Mutating a minibinder against a Listeria DUF7674 family protein

The target, a DUF7674 family protein from Listeria: MTSEELNQRLLKNFPHLEESYQIEINWQDGDATGSQIVYSDIFTPFVTKSILSMNDQAVKTIFSFVEEILQLNDVYCTEVITVSVLENIQDLLQEESWAKDYMGNRTRELMMMLD

The starting minibinder: QALGLSESDKIIAIVLSIRALAKKYIELAEEGDEDEVFSEGGEEEFEEVARERFPDPEYVEQAVRTYRALVRRRRRRR

Structure prediction before any mutation:
């Protein structure tokens, strides 16, 4: 899967991130680094904010999306989720363990292997 | 056959191997010369390390992308 396709999936599921996405791609002059930066700088801050504000509907939607991406069985997509999203929120999830209840099975398996 | 690894399990193992290699190399390079880690020379040196570890060129390319992302994240946090 290409970075453009993975980024478009993000915006389809979370359209409120569109403004931040446009700022990011203009800064990067068309984004040669791809989805790892988009997810780390745009999606993960939204994930963190949703967890810290105790917004369980947002967290449920977030982890449903993450699970769908992991189920694609694509090395690039899995790497983006692992490095840009899950690794960055590991410490937060130890403090806010309620959020783990919304993880799908693939997400849980991957998180356990990161530890 | 006992427990054959599913395709998903193989993908996770590859991703975790790439991540571990990139993190280890960044840590070792920082012990020597931090400025070199953030240079184009550091990325080229890591690519050579990745070629020794991963026979599949596609995984070498993914490893370099991961290294680059981790380096950029450290630079932004500093």
């Amino acid at each position: 899967m290409t970075s453009e396709e993975l980024n478009q999936r993000l915006l389809k599921n979370f359209p409120h991130l569109e403004e931040s996405y446009q700022i990011e791609i203009n800064w990067q002059d068309g984004d040669a680094t791809g989805s790892q930066i988009v997810y780390s700088d745009i999606f993960t801050p939204f994930v963190t904010k949703s967890i810290l504000s105790m917004n369980d509907q947002a967290v449920k939607t977030i982890f449903s999306f993450v699970e769908e991406i992991l189920q694609l069985n694509d090395v690039y997509c899995t790497e983006v989720i692992t490095v840009s999203v899950l690794e960055n929120i590991q410490d937060l999830l130890q403090e806010e363990s309620w959020a783990k209840d919304y993880m799908g099975n693939r997400t849980r398996e991957l998180m356990m292997m990161l530890d | 056959q006992a427990l054959g690894l599913s395709e998903s399990d193989k993908i996770i193992a590859i991703v975790l191997s790439i991540r571990a290699l990139a993190k280890k190399y960044i840590e070792l390079a920082e012990e020597g010369d931090e400025d070199e880690v953030f240079s184009e020379g550091g990325e080229e040196e890591f690519e050579e390390v990745a070629r020794e570890r991963f026979p599949d060129p596609e995984y070498v390319e993914q490893a370099v992308r991961t290294y680059r992302a981790l380096v950029r994240r450290r630079r932004r946090r500093r």

The target site is mostly helical, with acidic residues (D41, E79, E87, E109), neutral polar ones (Q36, S40, N88) and hydrophobic ones (I37, V75, V83, L110, M113, L114). All structures and binding changes here come from computer prediction, not laboratory measurement. Mutations are always in the binder, and each trial is made on and compared with the reference, the best design so far.

1. What does R19H do in helix 1 of a starting binder that has no reliable placement on the target? Predicted binding is about the same. The placement stays uncertain, and the start remains the reference.

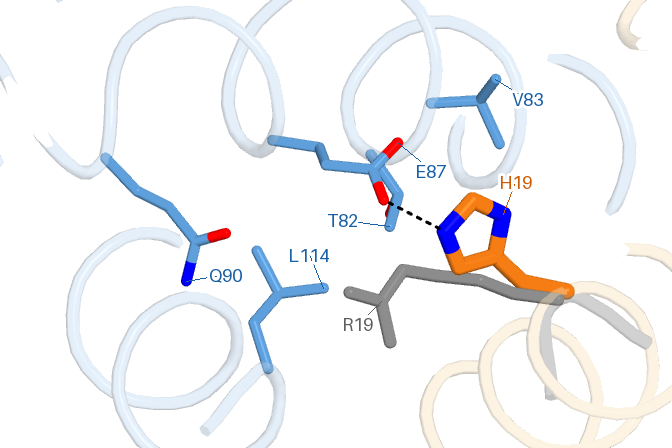
Binder mutation R19H, with the old side chain gray, the new one orange, and target residues including V83, E87 and L114 blue. Only one of the repeated predictions is pictured each time, with dashes for its possible hydrogen bonds; only those that persist from model to model count as bonds in the text.

2. How does I12P fare, also in helix 1 and without defined contacts? The calculation is indifferent, so the mutation is dropped. Proline can disrupt a helix, but there is no settled interface here to lose.

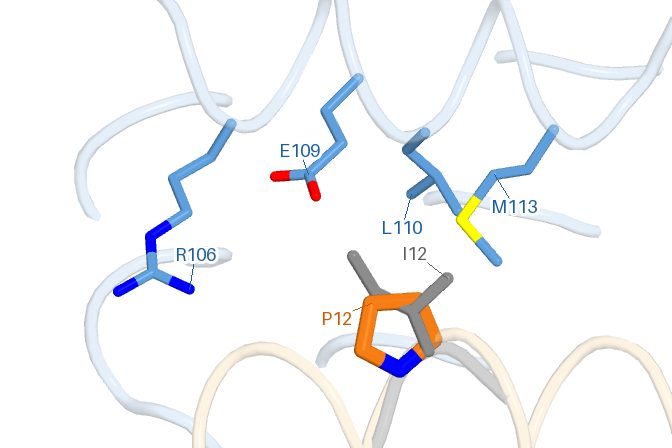
I12P with target R106, E109, L110 and M113.

3. Does I18Q, which makes a hydrophobic position in the same helix polar, change anything? Expected affinity hardly moves. The binder still lacks a clear position, and the reference stands.

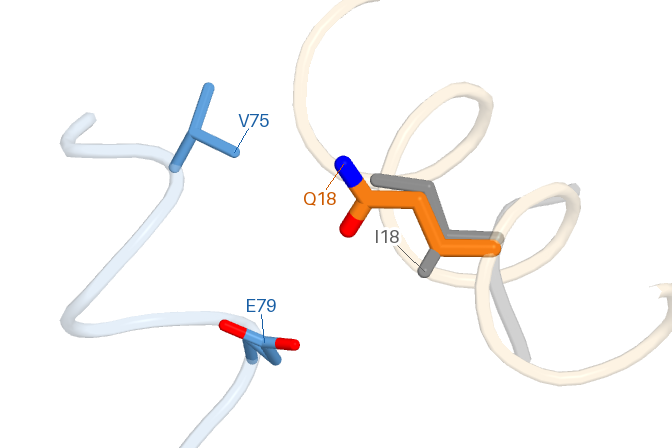
I18Q with target V75 and E79.

4. What comes of D9E+T66V+R72Y, in helices 1 and 3 of this unplaced binder? Predicted binding is stronger, and this becomes the reference. The binder now docks, with V66 against target E79 and V83, and Y72 against target I37 and D41, hydrogen bonding to the latter. Binder E9 lies near the like-charged target E109. The helix 3 packing plausibly outweighs that repulsion, though no mutation is tested alone.

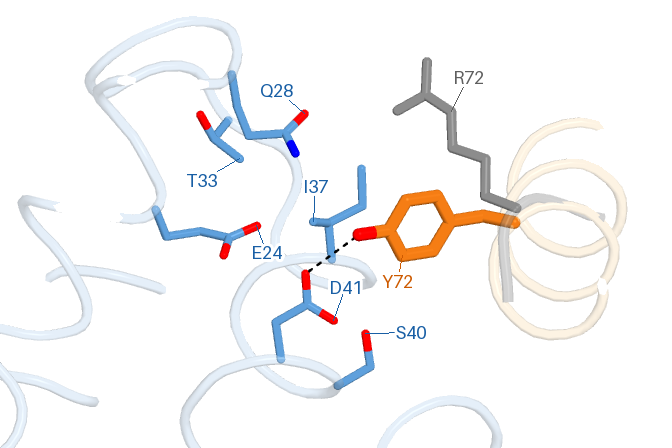
R72Y with target residues including Q28, I37 and D41.

5. What about E7S+L16Q+R76L+R77G? In helix 1, E7 touches target N73 and L16 rests on target M113 and L114; in helix 3, R76 forms a salt bridge with target D41 and R77 has no lasting partner. The set is expected to reduce affinity and is discarded. Q16 keeps M113 and hydrogen bonds to its backbone but loses L114, while S7 and L76 only graze their partners and G77 stays free. The lost salt bridge and reduced hydrophobic packing may both matter.

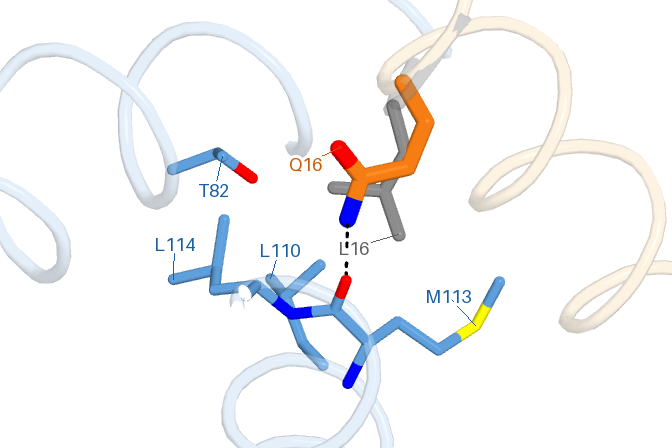
L16Q with target T82, L110, M113 and L114.

6. What happens with A69Y, where a small helix 3 residue touches target Q36? The design is expected to be a much stronger binder and becomes the reference. Y69 spreads across target Q36, I37, S40, V83 and S84 and hydrogen bonds to N88, while binder Y59 gains contact with target V75. The ring probably fills space that alanine leaves empty, with its hydroxyl suiting the polar edge.

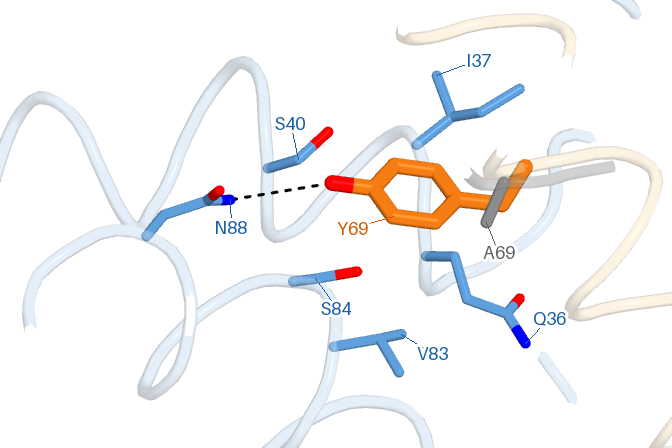
A69Y with target Q36, I37, S40, V83, S84 and N88.

7. How does V15F+I18N+R76Y compare? In helix 1, V15 sits against target V75, T78, E79 and T82, and I18 against E79; binder R76 pairs with target D41. Predicted binding is far weaker, so the reference stays. The binder can no longer be placed reliably. Crowding at 15, lost packing at 18 and the missing charge at 76 are all possible causes.

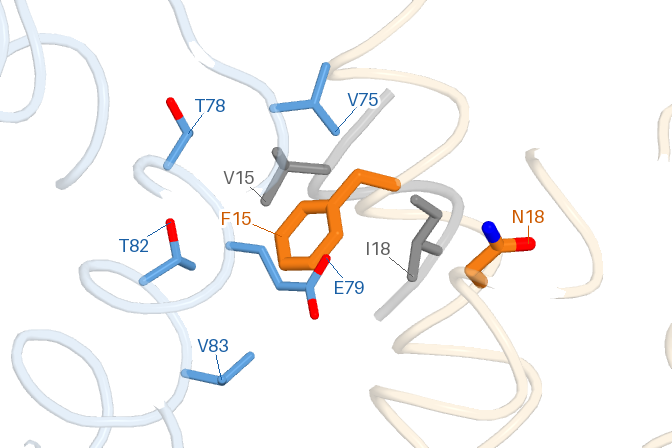
V15F+I18N with target V75, T78, E79, T82 and V83.

8. Does E45R matter, reversing a helix 2 charge that has no stable target contact? It is expected to enhance affinity and is carried forward. R45 has no stable contact either. Elsewhere, binder Y72 gains target W27, and binder R73 loses a salt bridge to target E87. A less negative binder may suit this acidic site, but direct contacts do not explain the gain.

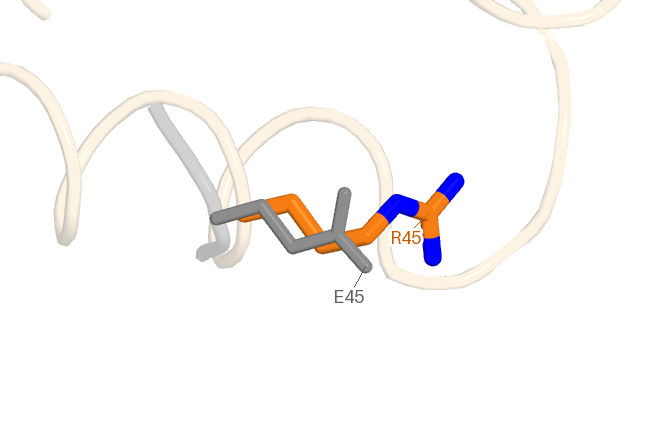
E45R, with no target residue near enough to draw.

9. What does Y69E do, given that the tyrosine now lies against target Q36, S40, V83 and S84 and hydrogen bonds to S40 and N88? It is strongly disfavored by the calculation and is not kept. E69 retains only Q36. Other contacts shift, and binder R73 regains its bridge to target E87, but this apparently cannot offset trading a large ring for a negative charge on an acidic surface.

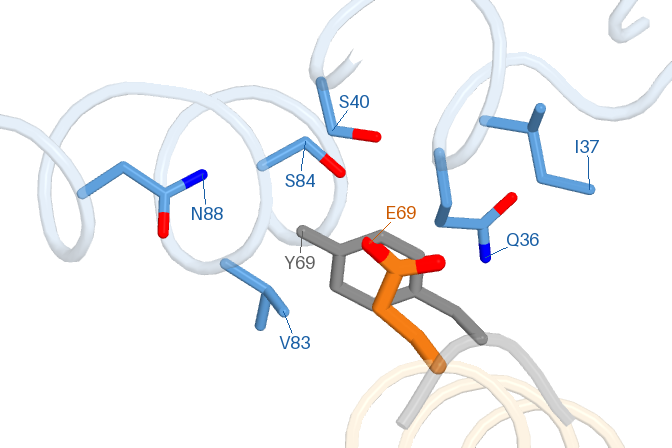
Y69E with target residues including Q36, S40, V83 and N88.

10. And R19M, where the arginine lies along target V83 and L114 and forms a salt bridge with E87? Predicted binding is essentially unchanged, and R19 stays. M19 meets target T82, V83 and E87, and binder V15 gains target V75. Nonpolar packing may make up for the lost ion pair.

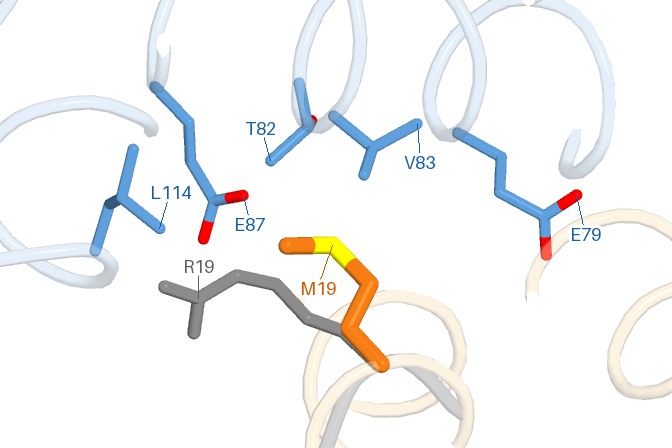
R19M with target residues including T82, V83, E87 and L114.

11. What follows from I12Y+K23N+Y69F+R73Y? Binder I12 touches target E109, L110 and M113, K23 pairs with target E87, and Y69 and R73 both hydrogen bond to target N88. The result is expected to be a far weaker binder and is set aside. Y12 adds contacts, including a hydrogen bond to the backbone of target R106, but N23 loses its partner and Y73 merely brushes target S40. F69 keeps much of the ring's packing without the hydrogen bonds. Losing the polar links to E87 and N88 is a likely cause, though the mutations cannot be separated.

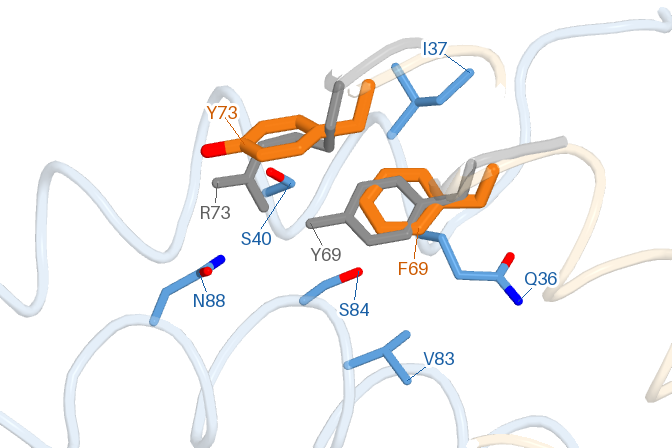
Y69F+R73Y with target residues including Q36, S40, V83 and N88.

12. What if Y72R restores the starting residue, replacing a ring that contacts target W27, I37 and D41 and hydrogen bonds to Q28 and D41? This is expected to hurt, so Y72 remains. R72 keeps Q28 and I37 and forms a salt bridge with target D29, but loses W27 and D41; binder Y69 also loses some contacts. Aromatic packing and the bond to D41 seem worth more than the new charge pair.

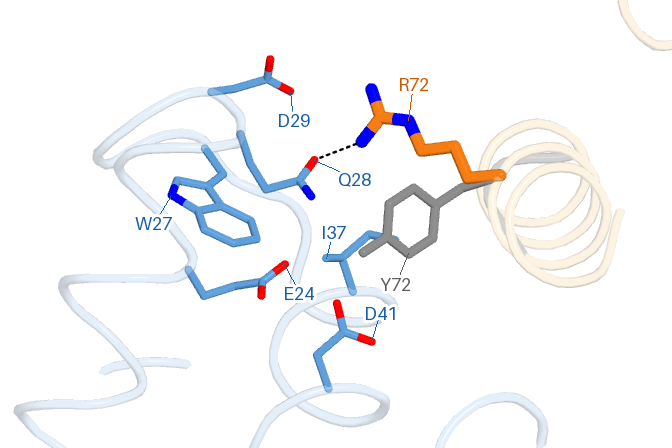
Y72R with target residues including W27, Q28, D29, I37 and D41.

13. Where does A29V+Q62N+R65P+L70Y lead? In helix 3, Q62 and R65 lean on target Y76, while L70, like A29 in helix 1, has no persistent contact. The combination is favored by the calculation and becomes the reference. Y70 lies against target V83 and E87 and hydrogen bonds to E87. N62 moves to target V75, P65 skims target Q36 and Y76, and V29 remains free. The added tyrosine is a plausible contributor, but its effect is not isolated.

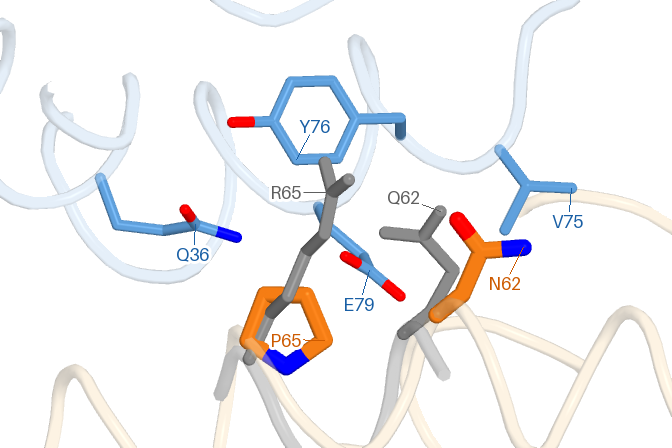
Q62N+R65P with target Q36, V75, Y76 and E79.

14. How does helix 1 take S8E+I11T+I12A+L16F? S8 touches target R106 and hydrogen bonds to E109; I11 meets target N73, V75 and T78; I12 and L16 together cover target E109, L110, M113 and L114. Predicted binding stays level, and the reference holds. E8 forms a salt bridge with R106 and F16 adds target T82, whereas T11 loses N73 and A12 keeps only M113. Gains and losses may cancel.

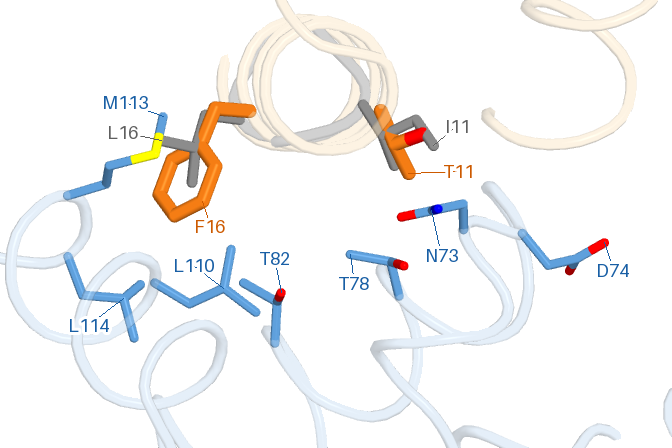
I11T+L16F with target residues including N73, T78, T82, M113 and L114.

15. What does S8E do alone, replacing the serine beside target R106 and E109? It is expected to make little difference and is not adopted. The salt bridge to R106 forms again, but a like-charge approach replaces the hydrogen bond to E109, probably offsetting the benefit.

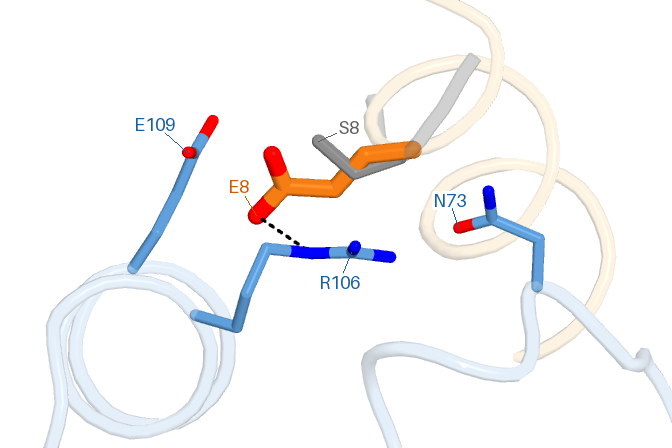
S8E with target N73, R106 and E109.

16. What about I12P+L16F+G42A, with I12 and L16 on the patch around target M113 and G42 in helix 2 without a steady partner? Expected affinity is similar, leaving the reference in place. P12 still touches target L110 and M113, F16 adds target T82, and A42 stays free, while binder S8 loses its contacts. This end of helix 1 seems tolerant, although F16 could be masking a cost of proline.

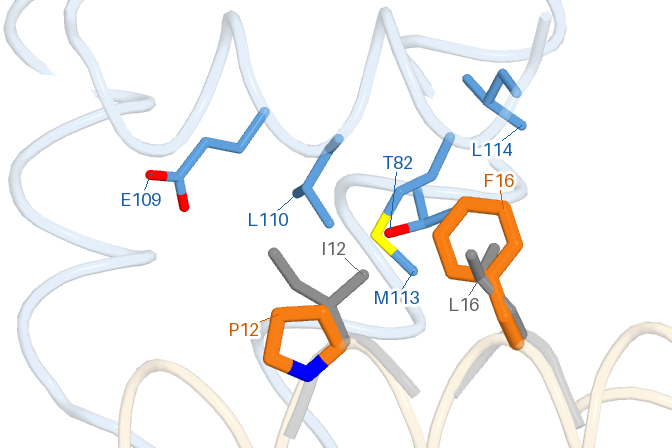
I12P+L16F with target T82, E109, L110, M113 and L114.

17. How does S8E+I11V+V15A+K24T fare? S8 and I11 sit by target R106 and V75 respectively, V15 rests on target T78, E79 and T82, and K24 has no regular contact. The calculation shows no clear preference, so the reference is retained. E8 again pairs with R106, V11 keeps the isoleucine's partners, A15 loses T82, and T24 stays free. Smaller side chains at 11 and 15 appear acceptable in this combination.

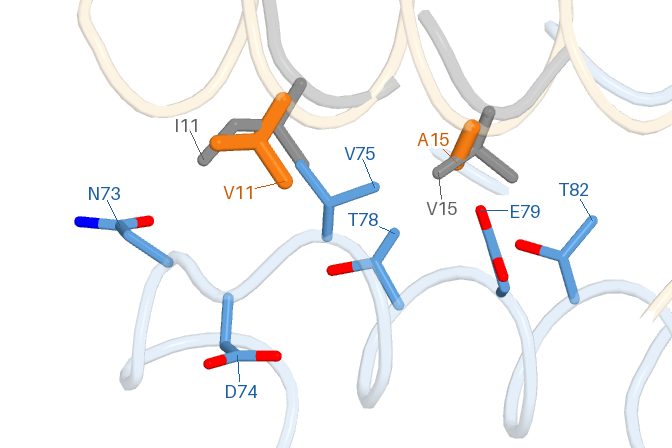
I11V+V15A with target residues including N73, V75, T78, E79 and T82.

The best design is that of trial 13, carrying D9E+A29V+E45R+Q62N+R65P+T66V+A69Y+L70Y+R72Y. Its interface is confidently modelled, and its predicted binding is far stronger than that of the start.

Its sequence: QALGLSESEKIIAIVLSIRALAKKYIELVEEGDEDEVFSEGGEERFEEVARERFPDPEYVENAVPVYRYYVYRRRRRR

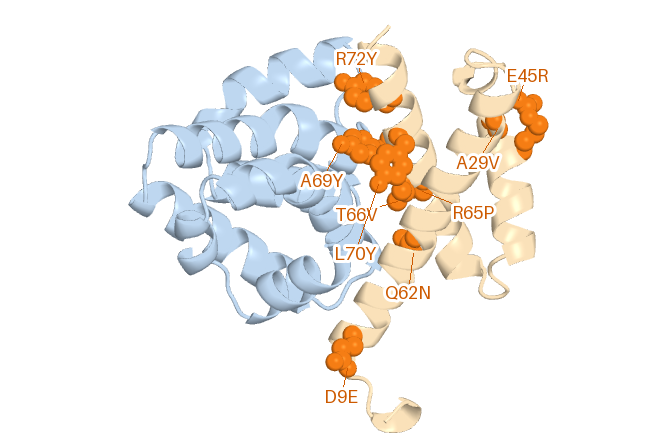
The final complex, with the target pale blue, the binder pale orange, and side chains that differ from the start as orange spheres.

What does this target want from a binder? The predictions favor helix 3 tyrosines that both pack and hydrogen bond. The clearest is Y69, lying among target Q36, S40, V83 and S84 and reaching N88, followed by Y72 at target I37 and D41. Y70 and V66 belong to favored combinations but are not tested alone. Binder K23, R73 and R76 supply polar links to target E87, N88 and D41, and sets that remove them are disfavored. Arginine is also preferred to glutamate at binder position 45, outside the interface.

Helix 1 covers target V75, T78 and the patch around M113 with hydrophobic residues at 11, 12, 15 and 16, and it accepts several substitutions with little predicted change. The predictions argue against alanine or glutamate at binder position 69 and arginine at 72. Less certainly, since these come in combinations, they argue against losing the hydroxyl at 69, adding bulk at 15, or making 16 or 18 polar.